# Side-chain swaps in a minibinder against a lipocalin-like protein

The target was the lipocalin-like domain-containing protein from Zhouia amylolytica.

Target sequence: MKLYKIMILLLTMSTMIGCENDDSDDTISGTYQGTFTVTDPEGQTFTEDVTVIFSGNQYSSSLRGSGSYIQKSKTMIFSDKNIWTAEFDWGLILNGVYAYEFGKNSLRLTKGNGEQFPTYQYDLVKSE

Starting binder sequence: QPLNKREQYLVNSAAAYIAKGKEVPEWLQPPMRGNVELWRRVREVFRNDPEKLARVEAAEAEVQ

Backbone model:
């Protein structure tokens, strides 16, 4: 057995163990308030006020959606537990996969790229 | 009866596609399908434009 293969394996295990420490990354918790904005590919838009509460692995939106969520490194996955009709724009529900930008007191969630479908965006600030 | 923000957005979106001579996209069809009031509001946008009014009627029929 060649020593350099063992050393390479140990180095990769060490880098995986030595993950970047960011105190704000591990948990989103509390009440966030701001706006929910829908923008269609033609640039038409509407905005609603929204409050989203995060508690443990659960979330609740004052507009549409509540259930469990999973926070990954670049995305959040929301699993809405409610029943909705098929005639509804499902993008209006806080549900599914969102890219997120998490700051000290801010959270932005974005679904869609605006090319063929609307973009759905939450711009939130943590309440005191 | 005034439209809420979402309803006005739907009217504005449909009107924009129709103004440009584009088909109503698939994501817009379910909320517009069978909504007589929203289609009436789209027609109001083009009340002085017979060509675009004809497009509205064709679009409504296709979405049904």
């Amino acid at each position: 057995m060649k020593l350099y293969k063992i050393m390479i394996l140990l180095l990769t295990m060490s880098t995986m163990i030595g993950c970047e420490n960011d105190d704000s990354d591990d948990t989103i918790s509390g009440t966030y308030q701001g706006t929910f904005t829908v923008t269609d590919p033609e640039g038409q838009t509407f905005t609603e006020d929204v409050t989203v509460i995060f508690s443990g692995n659960q979330y609740s939106s004052s507009l549409r959606g509540s259930g469990s969520y999973i926070q990954k490194s670049k995305t959040m996955i929301f699993s809405d537990k409610n029943i909705w009709t098929a005639e509804f724009d499902w993008g209006l529900i806080l549900n599914g996969v969102y890219a997120y930008e998490f700051g000290k007191n801010s959270l932005r969630l974005t679904k869609g790229n605006g090319e063929q479908f609307p973009t759905y965006q939450y711009d939130l600030v943590k309440s005191e | 009866q005034p439209l809420n923000k979402r309803e006005q957005y739907l009217v504005n979106s449909a009107a924009a596609y129709i103004a440009k001579g584009k088909e109503v996209p698939e994501w817009l069809q379910p909320p517009m399908r069978g909504n007589v009031e929203l289609w009436r509001r789209v027609r109001e946008v083009f009340r002085n434009d017979p060509e675009k009014l004809a497009r509205v009627e064709a679009a409504e029929a296709e979405v049904q």

None of these binders was made or assayed; all structures and binding outcomes are computed predictions.

## Step 1: R6W/P31K

In the starting binder, Arg6 on helix 1 rested against target Phe46 and Leu92, while loop residue Pro31 grazed target Glu87. Swapping them for tryptophan and lysine gave a better predicted binder, which became the parent for further swaps.

Trp6 kept arginine's partners and added target Asp89, with which Lys31 formed a salt bridge. Binder Lys5 also reached target Phe46 and the Thr47 backbone. Aromatic packing and charge pairing may both have helped, but their effects were not separated.

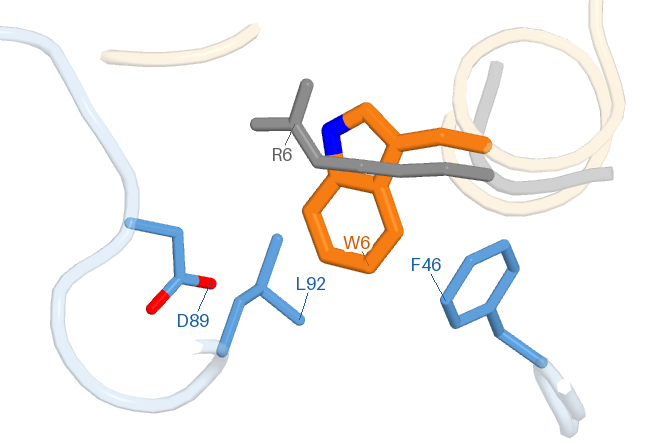
R6W, with the old side chain in gray, the new one in orange, and target Phe46, Asp89 and Leu92 in blue. These views use one predicted model apiece and draw its polar contacts as dashes; only those that persist from model to model count as bonds in the text.

## Step 2: K31R

Arginine replaced binder Lys31, the salt-bridge partner of target Asp89. The variant was a poorer predicted binder than the parent and was dropped. Arg31 still touched Asp89 but made no salt bridge, suggesting that the geometry of the charged group mattered.

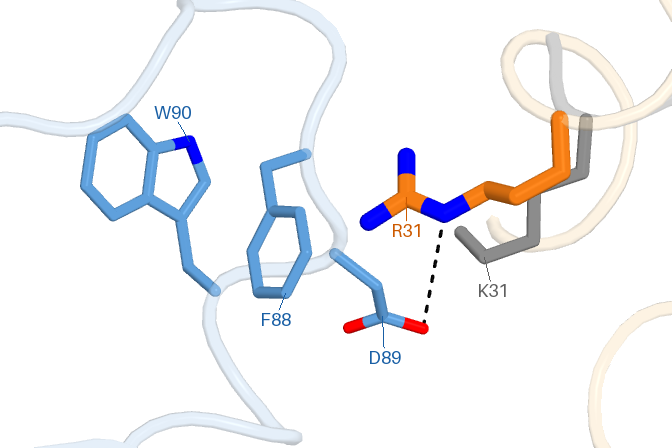
K31R beside target Phe88, Asp89 and Trp90.

## Step 3: K5Q/A16N

These swaps on helix 1 replaced Lys5, which contacted target Phe46 and hydrogen-bonded to the Thr47 backbone, and Ala16, which touched target Gln44. Together they made a better predicted binder and were carried forward.

Gln5 kept Phe46 but lost the hydrogen bond, and Asn16 remained against Gln44. These contacts did not explain the gain.

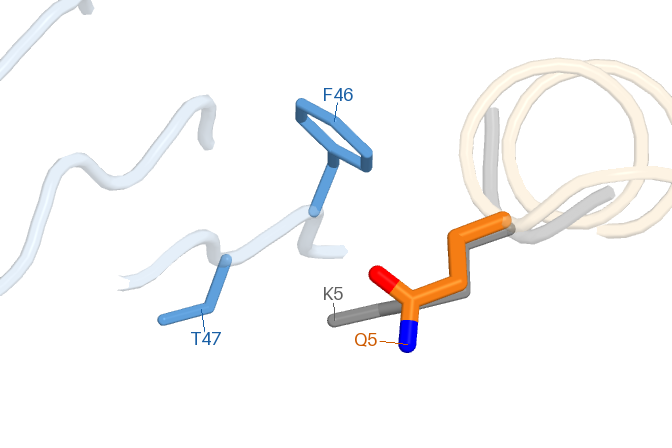
K5Q with target Phe46 and Thr47.

## Step 4: Y17W

Binder Tyr17, lying against target Glu42 from helix 1, became tryptophan. This was a far poorer predicted binder, so the parent stood. No reliable bound arrangement emerged, perhaps because the larger ring did not fit the space tyrosine occupied.

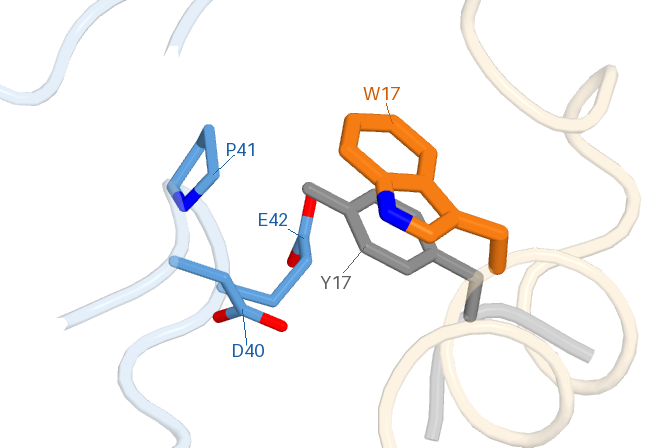
Y17W near target Asp40, Pro41 and Glu42.

## Step 5: W27K

Lysine took the place of binder loop residue Trp27, which covered target Asp40, Pro41, Phe117 and Pro118. The result, a much poorer predicted binder, was discarded. It could not be placed on the target with confidence. A thin, charged chain probably could not replace a broad ring against proline and phenylalanine.

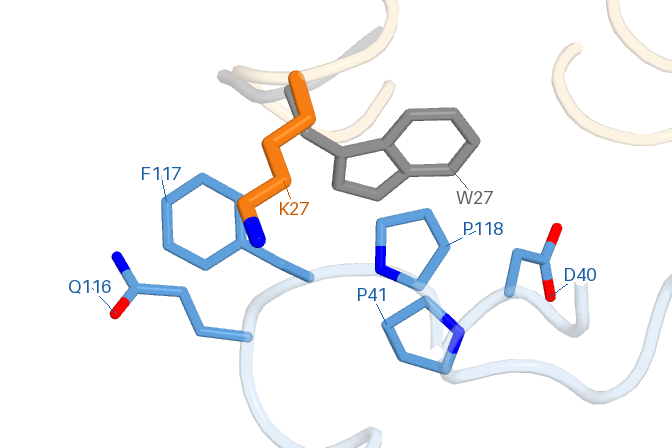
W27K laid onto the parent's pose, with target Asp40, Pro41, Phe117 and Pro118.

## Step 6: K31F

Binder Lys31, paired with target Asp89, was swapped for phenylalanine. The variant was a far poorer predicted binder and was not kept. Its binding mode was uncertain, but a nonpolar ring could not have supplied the salt bridge.

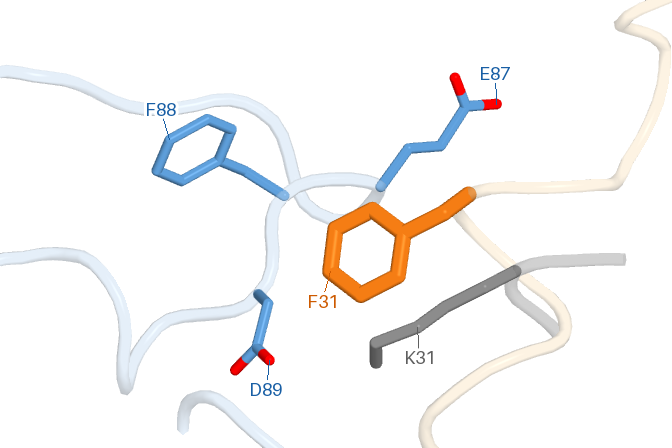
K31F alongside target Glu87, Phe88 and Asp89.

## Step 7: Y17I

Isoleucine was tried at binder Tyr17, which leaned on target Glu42. A much poorer predicted binder resulted, and tyrosine stayed.

Ile17 hardly reached Glu42, and binder Lys22 lost its packing there, although binder Tyr9 gained a hydrogen bond to target Asp40. Taken with Y17W, this suggested that the site suited tyrosine's particular size and shape.

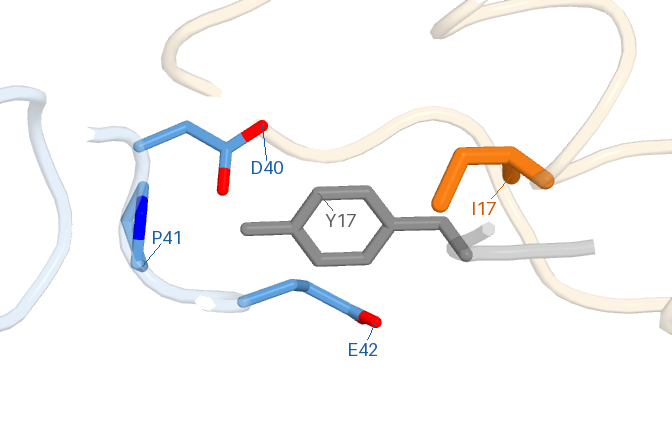
Y17I with target Asp40, Pro41 and Glu42.

## Step 8: Y9F

This swap removed the hydroxyl from Tyr9 on helix 1, whose ring met target Gln44, Thr45 and Phe46 in the parent. It yielded a better predicted binder, the new parent.

Phe9 held those contacts and added target Val38 and Asp40. With no hydroxyl to accommodate, the ring probably settled more closely against the target's strands.

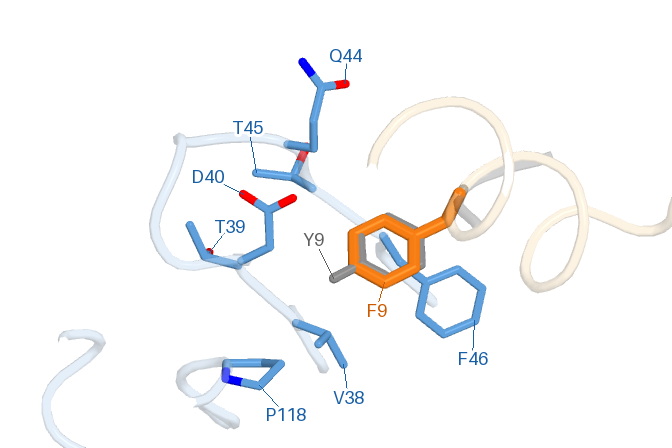
Y9F among target Val38, Asp40, Gln44, Thr45 and Phe46.

## Step 9: Q5Y

Binder Gln5, in contact with target Phe46, became tyrosine. The design was a poorer predicted binder and was set aside. Tyr5 touched only Phe46, so the added ring apparently brought bulk without a new partner.

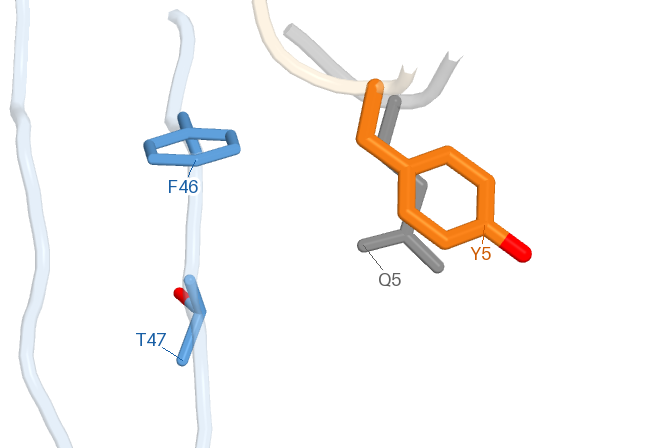
Q5Y next to target Phe46 and Thr47.

## Step 10: Q5K

Binder Gln5, still against target Phe46, was returned to lysine. The reversion was a better predicted binder and became the parent.

Lys5 kept Phe46 and regained the hydrogen bond to the target Thr47 backbone, which neither glutamine nor tyrosine had made. That bond was the likely advantage. The result also hinted that A16N had driven the gain in step 3, although it was never tried alone.

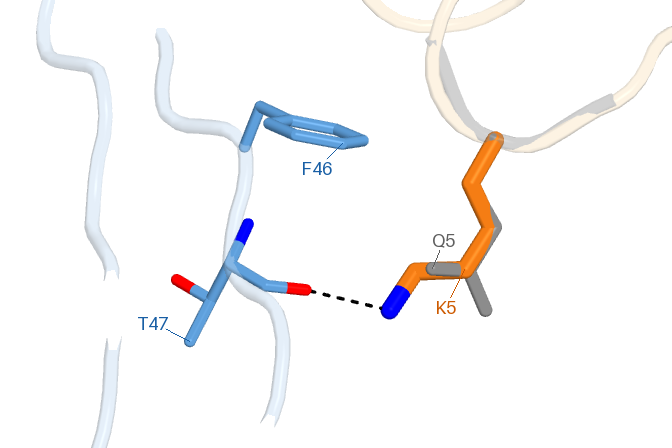
Q5K beside target Phe46 and Thr47.

## Step 11: W6R/K20P

Both swaps fell on helix 1, where Trp6 contacted target Val38, Phe46, Asp89 and Leu92, and Lys20 formed a salt bridge with target Glu42. The pair gave a far poorer predicted binder, and neither was kept.

Arg6 retained Phe46 and paired with Asp89 but left Val38 and Leu92. Pro20 made no lasting contact, and binder Lys22 lost its packing against Glu42. Reduced hydrophobic burial, the lost Glu42 bridge and helix distortion by proline could each have contributed.

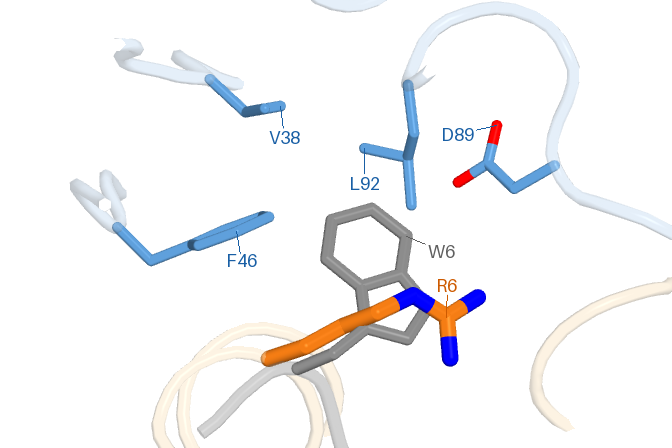
W6R with target Val38, Phe46, Asp89 and Leu92.

## Step 12: F9R

Arginine replaced binder Phe9, which sat against target Val38, Asp40, Gln44, Thr45 and Phe46. This much poorer predicted binder was dropped.

Arg9 kept Phe46 and formed salt bridges with target Asp40 and Asp89, but the binder shifted. Its Lys5 and Trp6 reached target Glu48, and its Ser13 lost a hydrogen bond to Asp40. The new charge pairs apparently could not make up for the ring's fit.

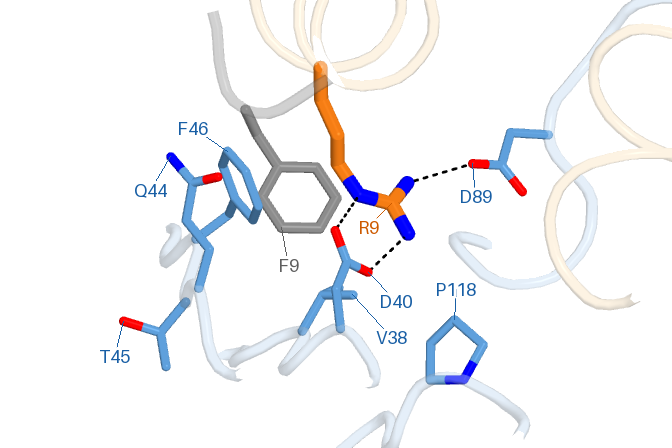
F9R among target Val38, Asp40, Phe46 and Asp89.

## Step 13: Y17H/W27H

Histidines replaced binder Tyr17, against target Glu42, and binder Trp27, over target Asp40, Pro41, Phe117 and Pro118. The outcome was a far poorer predicted binder, leaving the parent unchanged. No dependable complex was modelled. The smaller, more polar rings may have packed too little, though the loss could not be assigned to either swap.

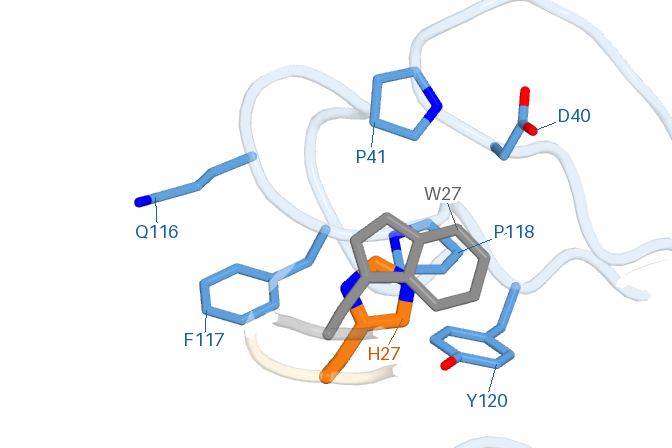
W27H near target Asp40, Pro41, Phe117 and Pro118.

## Step 14: S13R/K31H

This step changed Ser13 on helix 1, hydrogen-bonded to target Asp40, and binder Lys31, bridged to target Asp89. It produced a much poorer predicted binder and was not carried forward.

Arg13 formed salt bridges with target Asp40 and Glu42, while His31 traded the Asp89 bridge for a hydrogen bond. Binder Phe9 lost target Val38 and Asp40, and binder Asn16 lost target Gln44. Crowding by arginine, weaker pairing by histidine, or both may have been responsible.

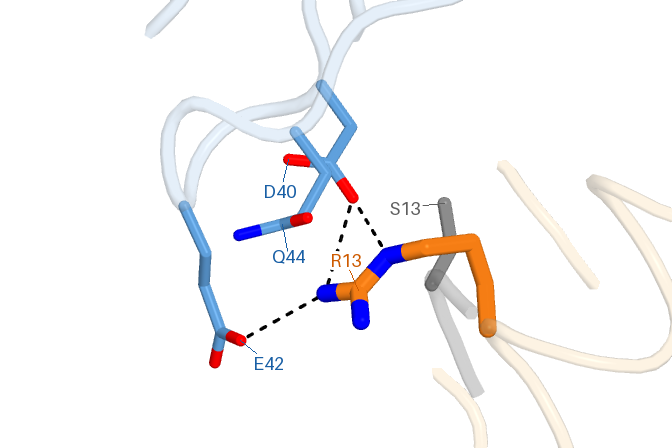
S13R with target Asp40, Glu42 and Gln44.

## Step 15: N12V

Asn12 on helix 1, which only brushed target Gln44, became valine. The variant was a poorer predicted binder, so asparagine remained. Val12 packed against Gln44, but binder Phe9 lost contact with target Asp40, suggesting that the branched side chain disturbed the nearby ring.

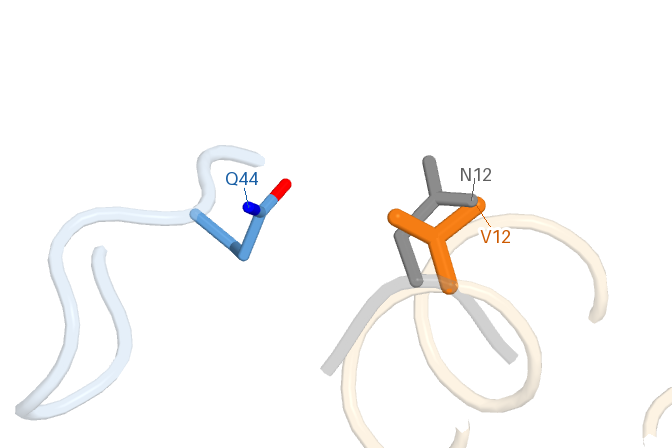
N12V beside target Gln44.

## Step 16: K31I

Isoleucine replaced binder Lys31 at its salt bridge with target Asp89. A poorer predicted binder resulted, and the parent was retained. Ile31 touched Asp89 without pairing with its charge. No replacement for lysine had shown that bridge, which probably explained the preference.

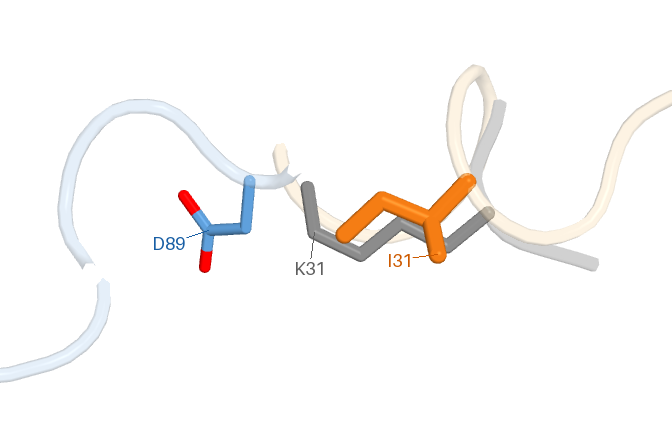
K31I next to target Asp89.

## Step 17: F9H

Binder Phe9, spanning target Val38, Asp40, Gln44, Thr45 and Phe46, was swapped for histidine. This was a far poorer predicted binder and was discarded.

His9 hydrogen-bonded to Asp40 but lost Val38, and binder Lys22 no longer packed against target Glu42. As with tyrosine and arginine, polarity seemed less suited to this site than a plain hydrophobic ring.

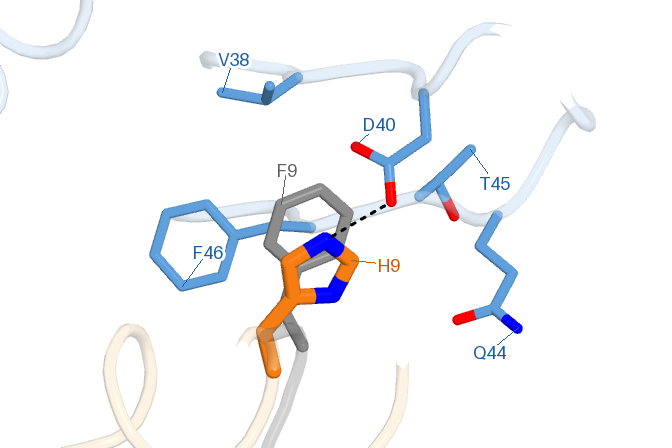
F9H among target Val38, Asp40, Gln44, Thr45 and Phe46.

## The design with R6W/Y9F/A16N/P31K

The best design overall came from step 10. It was a far better predicted binder than the starting design, and its interface was modelled with confidence.

Final binder sequence: QPLNKWEQFLVNSAANYIAKGKEVPEWLQPKMRGNVELWRRVREVFRNDPEKLARVEAAEAEVQ

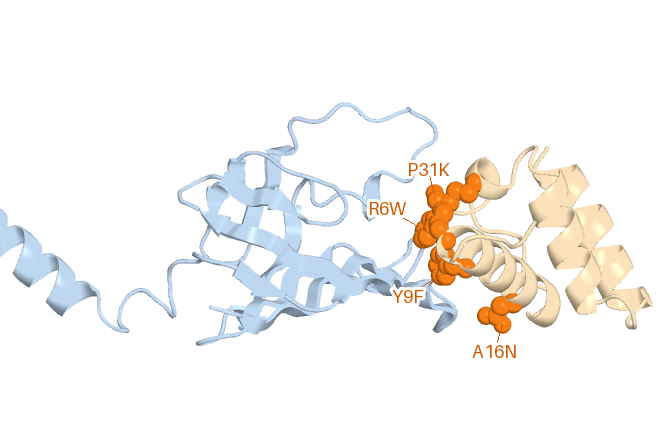
The final complex, with the target in pale blue, the binder in pale orange and the side chains changed by R6W/Y9F/A16N/P31K as orange spheres.

## What the target wanted from a binder

The predictions favored aromatic packing by binder Trp6 against target Val38, Phe46 and Leu92, by binder Phe9 across the target's strands, and by binder Trp27 over target Pro41, Phe117 and Pro118.

Around these rings, they favored binder Lys31 paired with target Asp89, binder Lys5 reaching the target Thr47 backbone, and binder Tyr17 against target Glu42. The best design also held binder Ser13 at target Asp40, binder Asn16 at target Gln44, and binder Lys20 and Lys22 at target Glu42, though none of these was varied alone.

They disfavored polar or charged side chains at binder position 9, lysine at 27, tryptophan or isoleucine at 17, valine at 12, and every replacement tried for Lys31, even arginine. New salt bridges or hydrogen bonds did not improve predicted binding when aromatic packing was lost alongside them.